# Nanobody variants against a Rieske domain protein

The target is a Rieske domain-containing protein from Gemmatimonadota, possibly one domain of a longer chain. The nanobody is modelled against a site formed by loops, strands and a short helix.

Target sequence: MRWRRNYDMVDQNQSHVWTRVAGLDQCAPGNLLGVEADGLRIVLANVDGTIYALEDQCSHQDLPLSDGYLEDDQVECIYHGARFDACTGTATALPGIKPVTTFNVDIRGGDIYVEIAG

Starting nanobody: EVQLLESGGGEVQPGGSLRLSCAASGFTISDNPMTWYRQAPGKQREWVSVIYDSGITYYAESVKGRFTISRDNAKNTLYLQMSSLRAEDTAVYYCVRDVTGRSKHEVKGDPYWGQGTLVTVKP

Predicted starting complex, target first:
């Protein structure tokens, strides 16, 4: 299994809002969970205990990724088999072509927080 | 400076037990998700277990019911108690501080890996 991080976002000095989106017990390893934060639809993916957050929209179609499934570190859309790297949002299998937006995640006291630019 | 030092590996008979330790310095283990990975010769790394800051734990199916992850916050040390060991558990075991959910403000950058400790389960 390939392990990755969202380190391109290391220096975020903008004003940010951290929003609780779920309990950690709602998103066990190997699972996807659709959530909402500040009007944004977000899918959480728990890859081997590491939680990633992506825009809950297949970039090919306006369809929720959270209806799909997680295989290793890839999120698969149930409609066309489009696949995206959970860490980077990069499309990795057709018909996926455009990347999906990713968000920073923090785990606090058993809760999952997602950082939304204010 | 962040350091992770694994110990407790060795040779063991099938069905035996070992406890692995990972002494951490340069950060507080209870503020981070802490993870064990393993890598058998010629294989890709395999996730074993995670413990979150809250104390919530998860395990890979291959080890569930046989391995227990824990920590001692006063000693800043992570543990993996392994029991009912099998030949397929033979691997180098790595302690990992995972920062992909972005840890507390005091630590940034790539994940930190220890050097590993070898566990050999005799045939």

All structures and outcomes here are computed predictions, and none comes from a measurement. Residues are numbered sequentially along each chain, without an antibody numbering scheme. Every mutation is in the binder, and each design is compared with the reference, the best design so far, initially the starting nanobody.

## Design 1: Tyr52 to Arg

In CDR2, Arg replaces Tyr52, which rests against target Leu24 and Gly49 and hydrogen-bonds to the Gly49 backbone. The prediction is that this greatly weakens binding. No reliable pose emerges, perhaps because a flexible, charged chain cannot substitute for the ring. The reference stands.

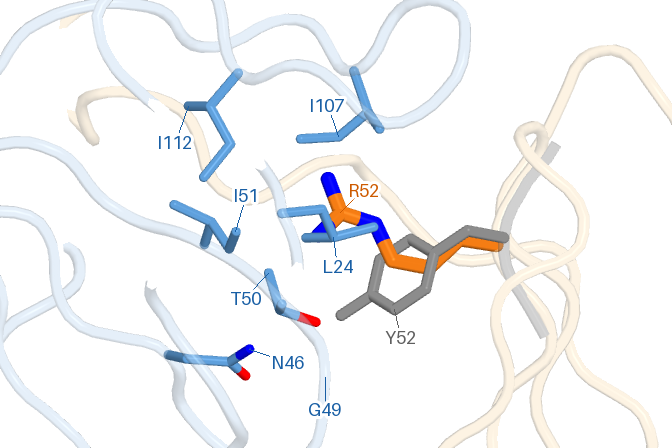
Tyr52 to Arg, overlaid on the earlier pose, with the old side chain gray, the new one orange and target residues, including Leu24 and Gly49, blue. Dashes in these pictures mark polar contacts in a single prediction; the discussion ignores those that don't recur across predictions.

## Design 2: Gly101 to Arg and Gly109 to Thr

Both mutations lie in CDR3, where Gly101 grazes target Ile51, Val105, Asp106 and Ile107, and binder Gly109 has no persistent contact. The pair is likely a large improvement. The pose shifts, and Arg101 lies against target Trp18 and Asp106, with a backbone hydrogen bond to the latter, while Thr109 finds no steady partner. The added packing may explain the gain, but neither mutation is tested alone. Both enter the reference.

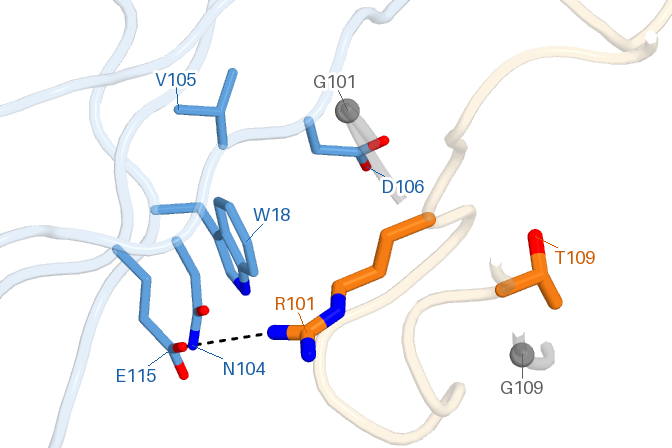
Gly101 to Arg and Gly109 to Thr in the new pose, with target Trp18 and Asp106.

## Design 3: Asp98 to Glu

Asp98 in CDR3 hydrogen-bonds to target Thr50. The predicted affinity of the Glu variant comes out far behind the reference. It cannot be placed with confidence, and since the charge is unchanged, the extra length may be responsible. Asp98 stays.

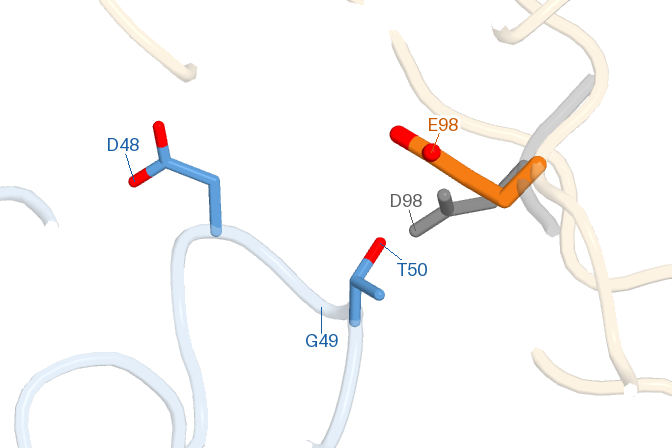
Asp98 to Glu, with target Asp48, Gly49 and Thr50.

## Design 4: Lys108 to Arg

Lys108 in CDR3 has no lasting target contact. With Arg here, binding would probably be improved. Arg108 forms salt bridges with target Asp73 and Asp85 and touches Cys87. Its broad guanidinium group plausibly spans two carboxylates more readily than a lysine amine does. This design becomes the reference.

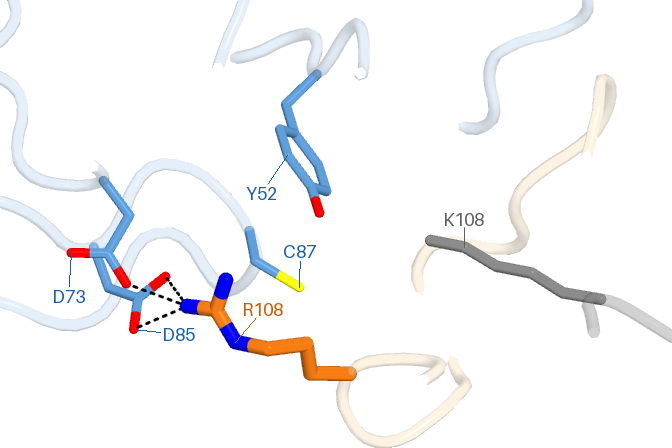
Lys108 to Arg in the new pose, with target Asp73, Asp85 and Cys87.

## Design 5: Tyr58 to Asn

Tyr58 in CDR2 covers target Ala28 and Pro29 and hydrogen-bonds to the Leu24 backbone. The computed outcome of Asn is a strongly destabilized complex. No dependable pose results, and Asn is probably too short for either role. Tyr58 is kept.

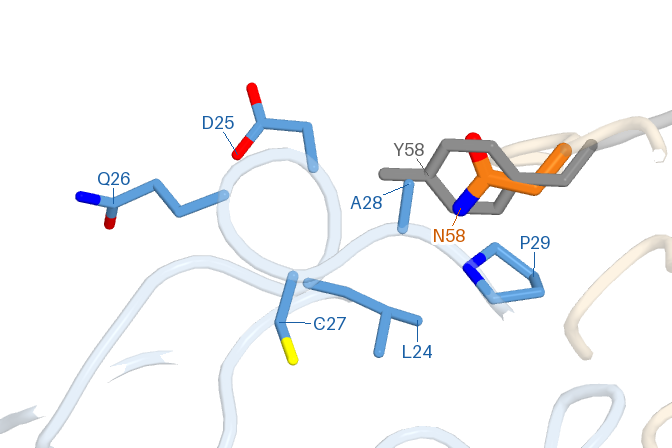
Tyr58 to Asn, with target Leu24, Ala28 and Pro29.

## Design 6: Tyr52 to Arg

Binder Tyr52 now also touches target Ile107 and hydrogen-bonds to Asn46, alongside its Leu24 and Gly49 contacts. Judged against this reference, Arg confers sharply diminished predicted binding. The pose is again uncertain, suggesting that the altered CDR3 cannot compensate for losing the tyrosine. The reference stands.

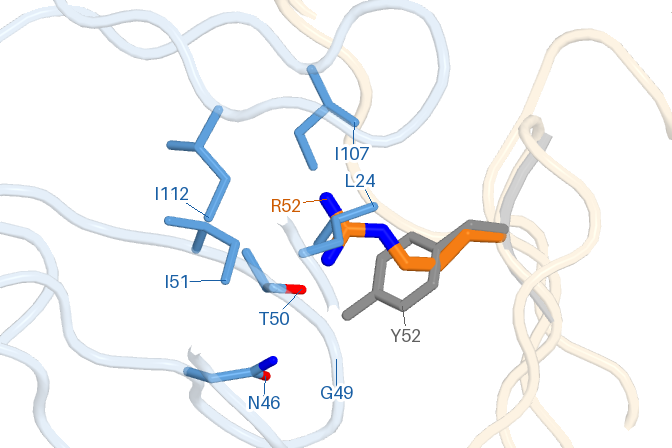
Tyr52 to Arg on the earlier pose, with target Leu24, Asn46, Gly49 and Ile107.

## Design 7: Tyr58 to Thr

Thr replaces the CDR2 ring that meets target Leu24, Ala28 and Pro29. The expectation is that this severely weakens binding. No pose is convincing, presumably because Thr carries its hydroxyl too near the backbone and offers little packing surface. Tyr58 stays.

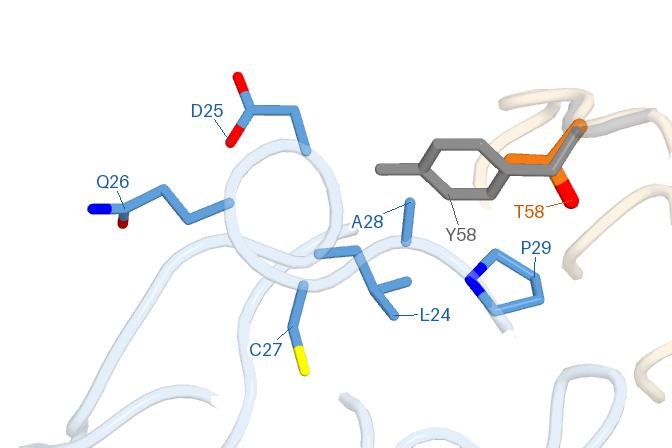
Tyr58 to Thr on the earlier pose, with target Leu24, Ala28 and Pro29.

## Design 8: Arg102 to Tyr

Arg102 in CDR3 lies along target Thr50 and Tyr52, and its backbone pairs with that of Val105. Tyr is likely a major setback. In a shifted pose it meets target Trp18 and Asp106, and binder Val99 reaches target Thr50. Binder Thr100 and Lys104 lose backbone hydrogen bonds to target Ile107 and Asn104, which may outweigh the new contacts. Arg102 is retained.

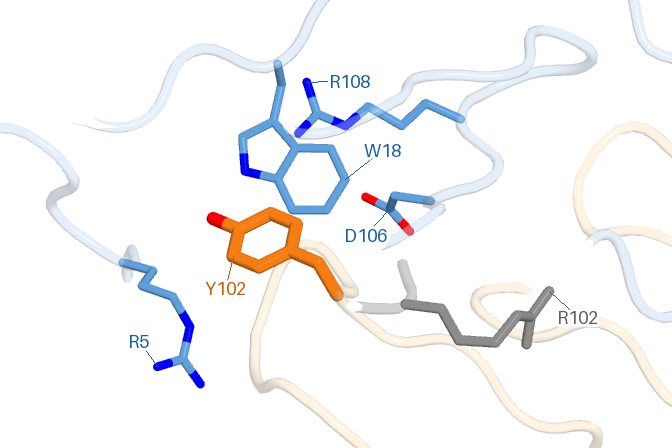
Arg102 to Tyr in the new pose, with target Trp18 and Asp106.

## Design 9: Tyr58 to Gln

Gln removes the Tyr58 ring from target Ala28 and Pro29, and its hydroxyl from the Leu24 backbone. The variant's modelled affinity falls far behind the reference. Its placement is unresolved, suggesting that a longer polar chain still cannot replace a ring. The reference is unchanged.

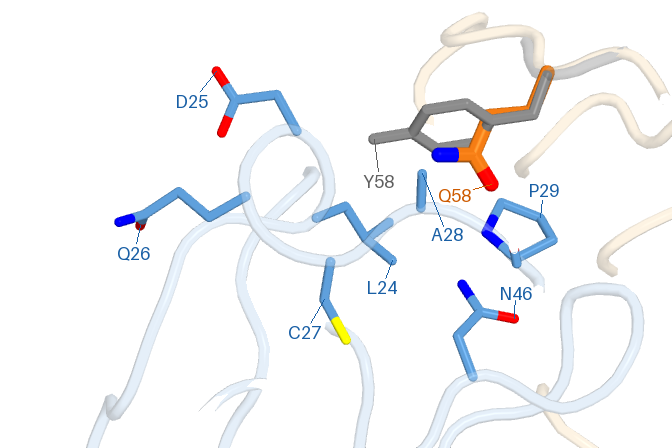
Tyr58 to Gln on the earlier pose, with target Leu24, Ala28 and Pro29.

## Design 10: Ile56 to Tyr

Ile56 in CDR2 leans on target Leu24. With Tyr here, binding would probably be badly compromised. The ring touches target Leu24 and Asp25, but the binder moves, possibly to accommodate its bulk. This costs the Arg101 salt bridge to target Asp106, Arg102 packing against target Thr50 and the Lys104 hydrogen bond to target Asn104. Ile56 stays.

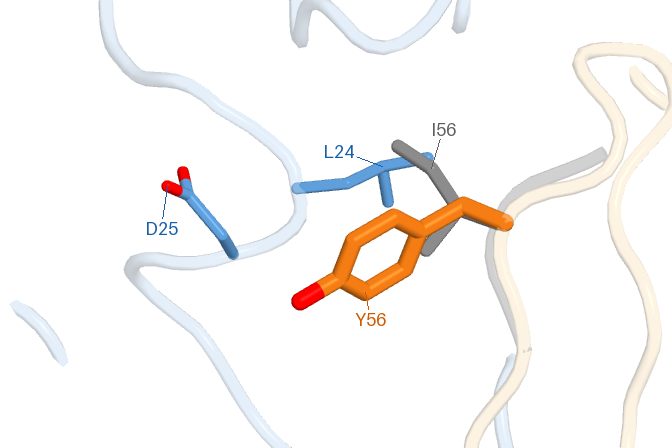
Ile56 to Tyr in the new pose, with target Leu24 and Asp25.

## Design 11: Lys104 to Gly

Lys104 in CDR3 contacts target Thr102 and Phe103 and makes a backbone hydrogen bond to Asn104. The predicted outcome of Gly is a much less stable complex. Gly104 holds no contact and the pose shifts. Binder Asp98 gains packing against target Thr50, but binder Tyr37, Thr100 and Arg101 each lose an interaction. Lost packing and a looser loop may both contribute. Lys104 is kept.

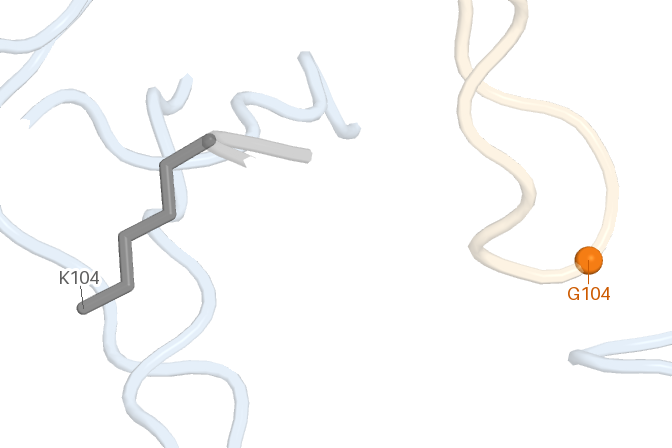
Lys104 to Gly in the new pose, with no target residue near enough to draw.

## Design 12: Tyr52 to Leu

Binder Tyr52 sits among target Leu24, Gly49 and Ile107, hydrogen-bonding to Asn46 and Gly49. Against the reference, Leu confers greatly reduced predicted binding. No trustworthy pose is found, so hydrophobicity alone appears insufficient here. The tyrosine remains.

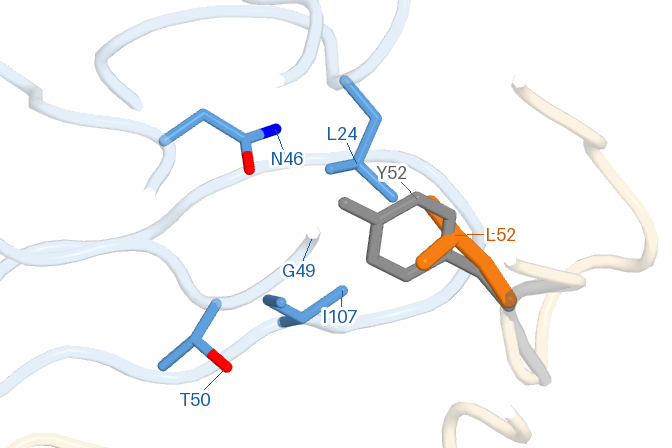
Tyr52 to Leu on the earlier pose, with target Leu24, Asn46, Gly49 and Ile107.

## Design 13: Pro111 to Lys

Pro111 in CDR3 makes no consistent target contact. The prediction is that Lys strengthens binding. Lys111 hydrogen-bonds to target Thr50, probably helped by a reach and a donor group that proline lacks. This design becomes the reference.

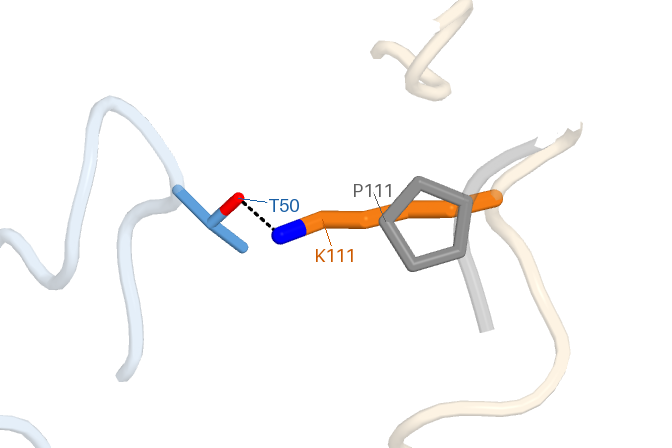
Pro111 to Lys, with target Thr50.

## Design 14: Arg102 to Tyr

With Lys111 present, binder Arg102 still contacts target Thr50, Tyr52 and Val105. Tyr is likely a large step backward. It rests against target Trp18 in a displaced pose, while binder Thr100, Arg101 and Lys104 lose contacts with target Ile107, Trp18 and Thr102, respectively. The ring again seems to pull CDR3 out of position. Arg102 stays.

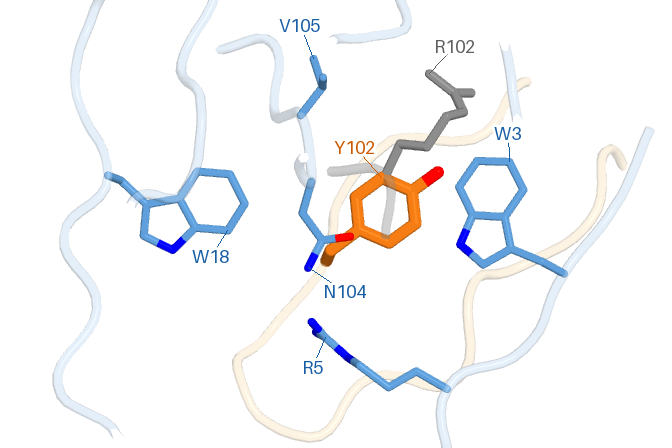
Arg102 to Tyr in the new pose, with target Trp18, Asn104 and Val105.

## Design 15: Tyr52 to Phe

Phe removes only the hydroxyl of binder Tyr52, a residue that hydrogen-bonds to target Asn46 and Gly49. Its computed affinity comes out far behind the reference. The ring still meets target Leu24 and Gly49, but the hydrogen bonds and Ile107 contact disappear, as do the bond from binder Tyr37 to target Asp48 and the packing of binder Val50. The ring apparently supports the pose, while the hydroxyl secures it. Tyr52 is retained.

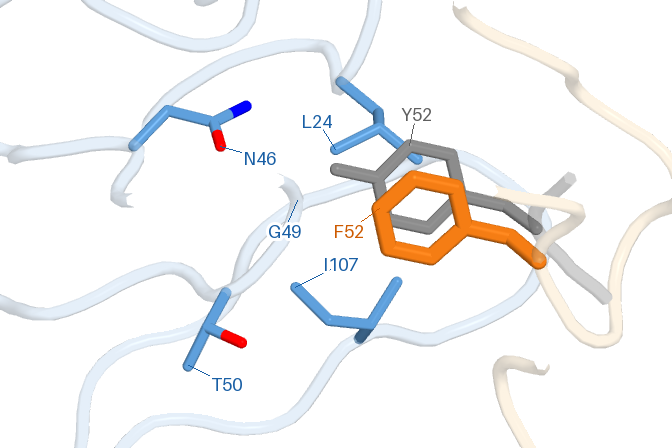
Tyr52 to Phe, with target Leu24, Asn46, Gly49 and Ile107.

## Design 16: Ser103 to Val

Ser103 in CDR3 only brushes target Asn104. With Val here, binding would probably be heavily impaired. Val103 is equally peripheral, so its own contacts do not explain the result. The pose shifts, however, and binder Thr100 loses its backbone bond and Arg102 its packing, perhaps because branching alters the loop's shape. Ser103 stays.

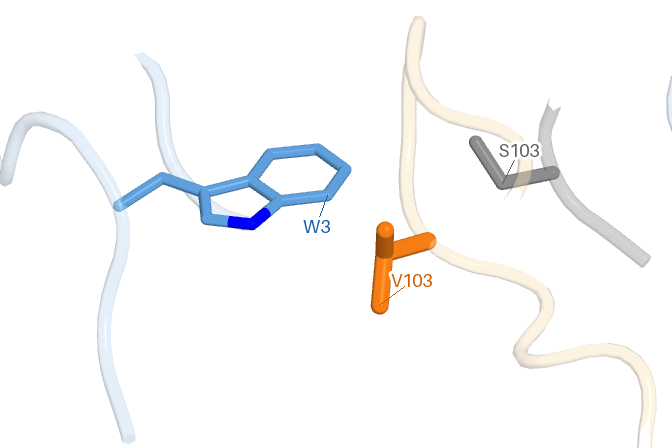
Ser103 to Val in the new pose, with target Trp3.

## Design 17: Asp53 to Glu

Asp53 in CDR2 lightly touches target Ile107 and Gly109. The modelled outcome of Glu is a complex of about the same stability. Glu53 makes the same marginal contacts, suggesting room for extra length at this edge. The reference is kept.

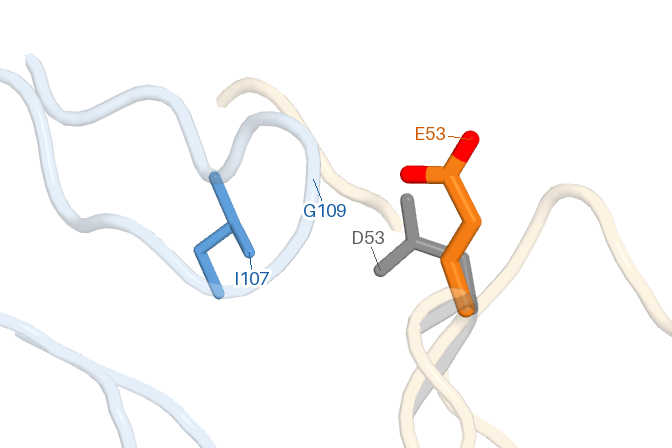
Asp53 to Glu, with target Ile107 and Gly109.

## Design 18: Tyr58 to Trp

Trp enlarges the CDR2 side chain that covers target Ala28 and Pro29 and bonds to the Leu24 backbone. Judged against the reference, it confers much poorer predicted binding. Trp58 contacts target Asp25, Ala28 and Pro29, but the Leu24 hydrogen bond is lost, along with that from binder Tyr52 to target Asn46. Aromatic packing alone seems insufficient. Tyr58 remains.

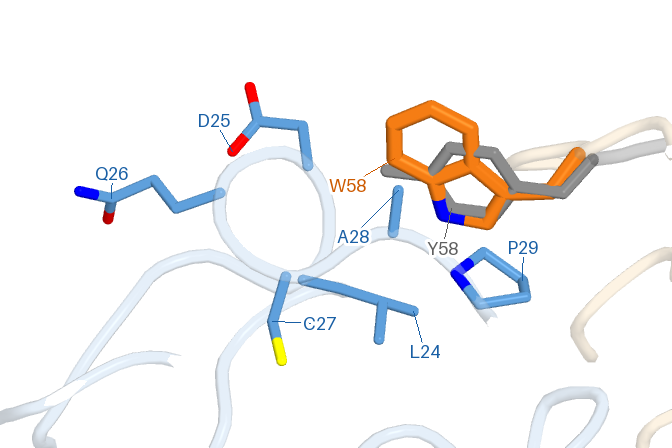
Tyr58 to Trp, with target Leu24, Asp25, Ala28 and Pro29.

## Gly101 to Arg, Lys108 to Arg, Gly109 to Thr and Pro111 to Lys combined

Design 13, carrying these four CDR3 mutations, is the best overall. Its predicted binding is far better than that of the start, and its interface is modelled with confidence.

Final nanobody: EVQLLESGGGEVQPGGSLRLSCAASGFTISDNPMTWYRQAPGKQREWVSVIYDSGITYYAESVKGRFTISRDNAKNTLYLQMSSLRAEDTAVYYCVRDVTRRSKHEVRTDKYWGQGTLVTVKP

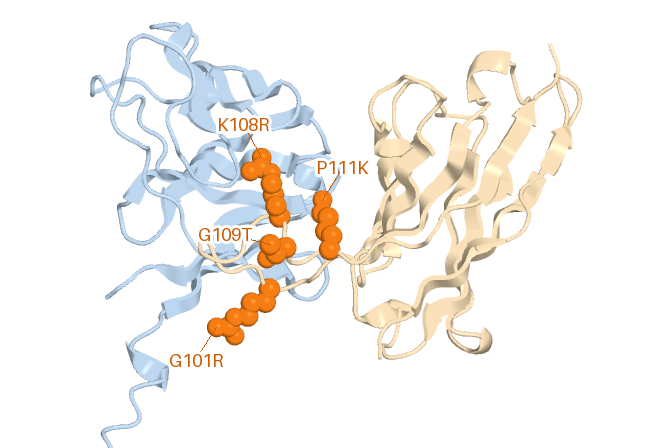
The final complex, with the target pale blue, the binder pale orange and the mutated side chains as orange spheres.

## What this target wants from a binder

The predictions favor tyrosine at binder positions 52 and 58, apparently because it combines ring packing with hydrogen bonding around target Leu24, Pro29, Asn46 and Gly49. Framework Tyr37 and Trp47 support this patch at target Asp48, although neither is varied.

In CDR3, they favor a short acidic Asp98 facing target Thr50, and backbone hydrogen bonds from Thr100, Arg102 and Lys104 along target residues 104 to 107. Long basic side chains suit binder positions 102 and 104, with Arg108 facing target Asp73 and Asp85, and Lys111 reaching target Thr50. Binder Arg101, against target Trp18 and Asp106, is favored jointly with Thr109.

The predictions argue against replacing either CDR2 tyrosine, even with another aromatic residue, and against Tyr at binder position 56 or 102, Glu at 98, Val at 103 and Gly at 104. They favor added contacts that leave the CDR3 backbone pairing intact.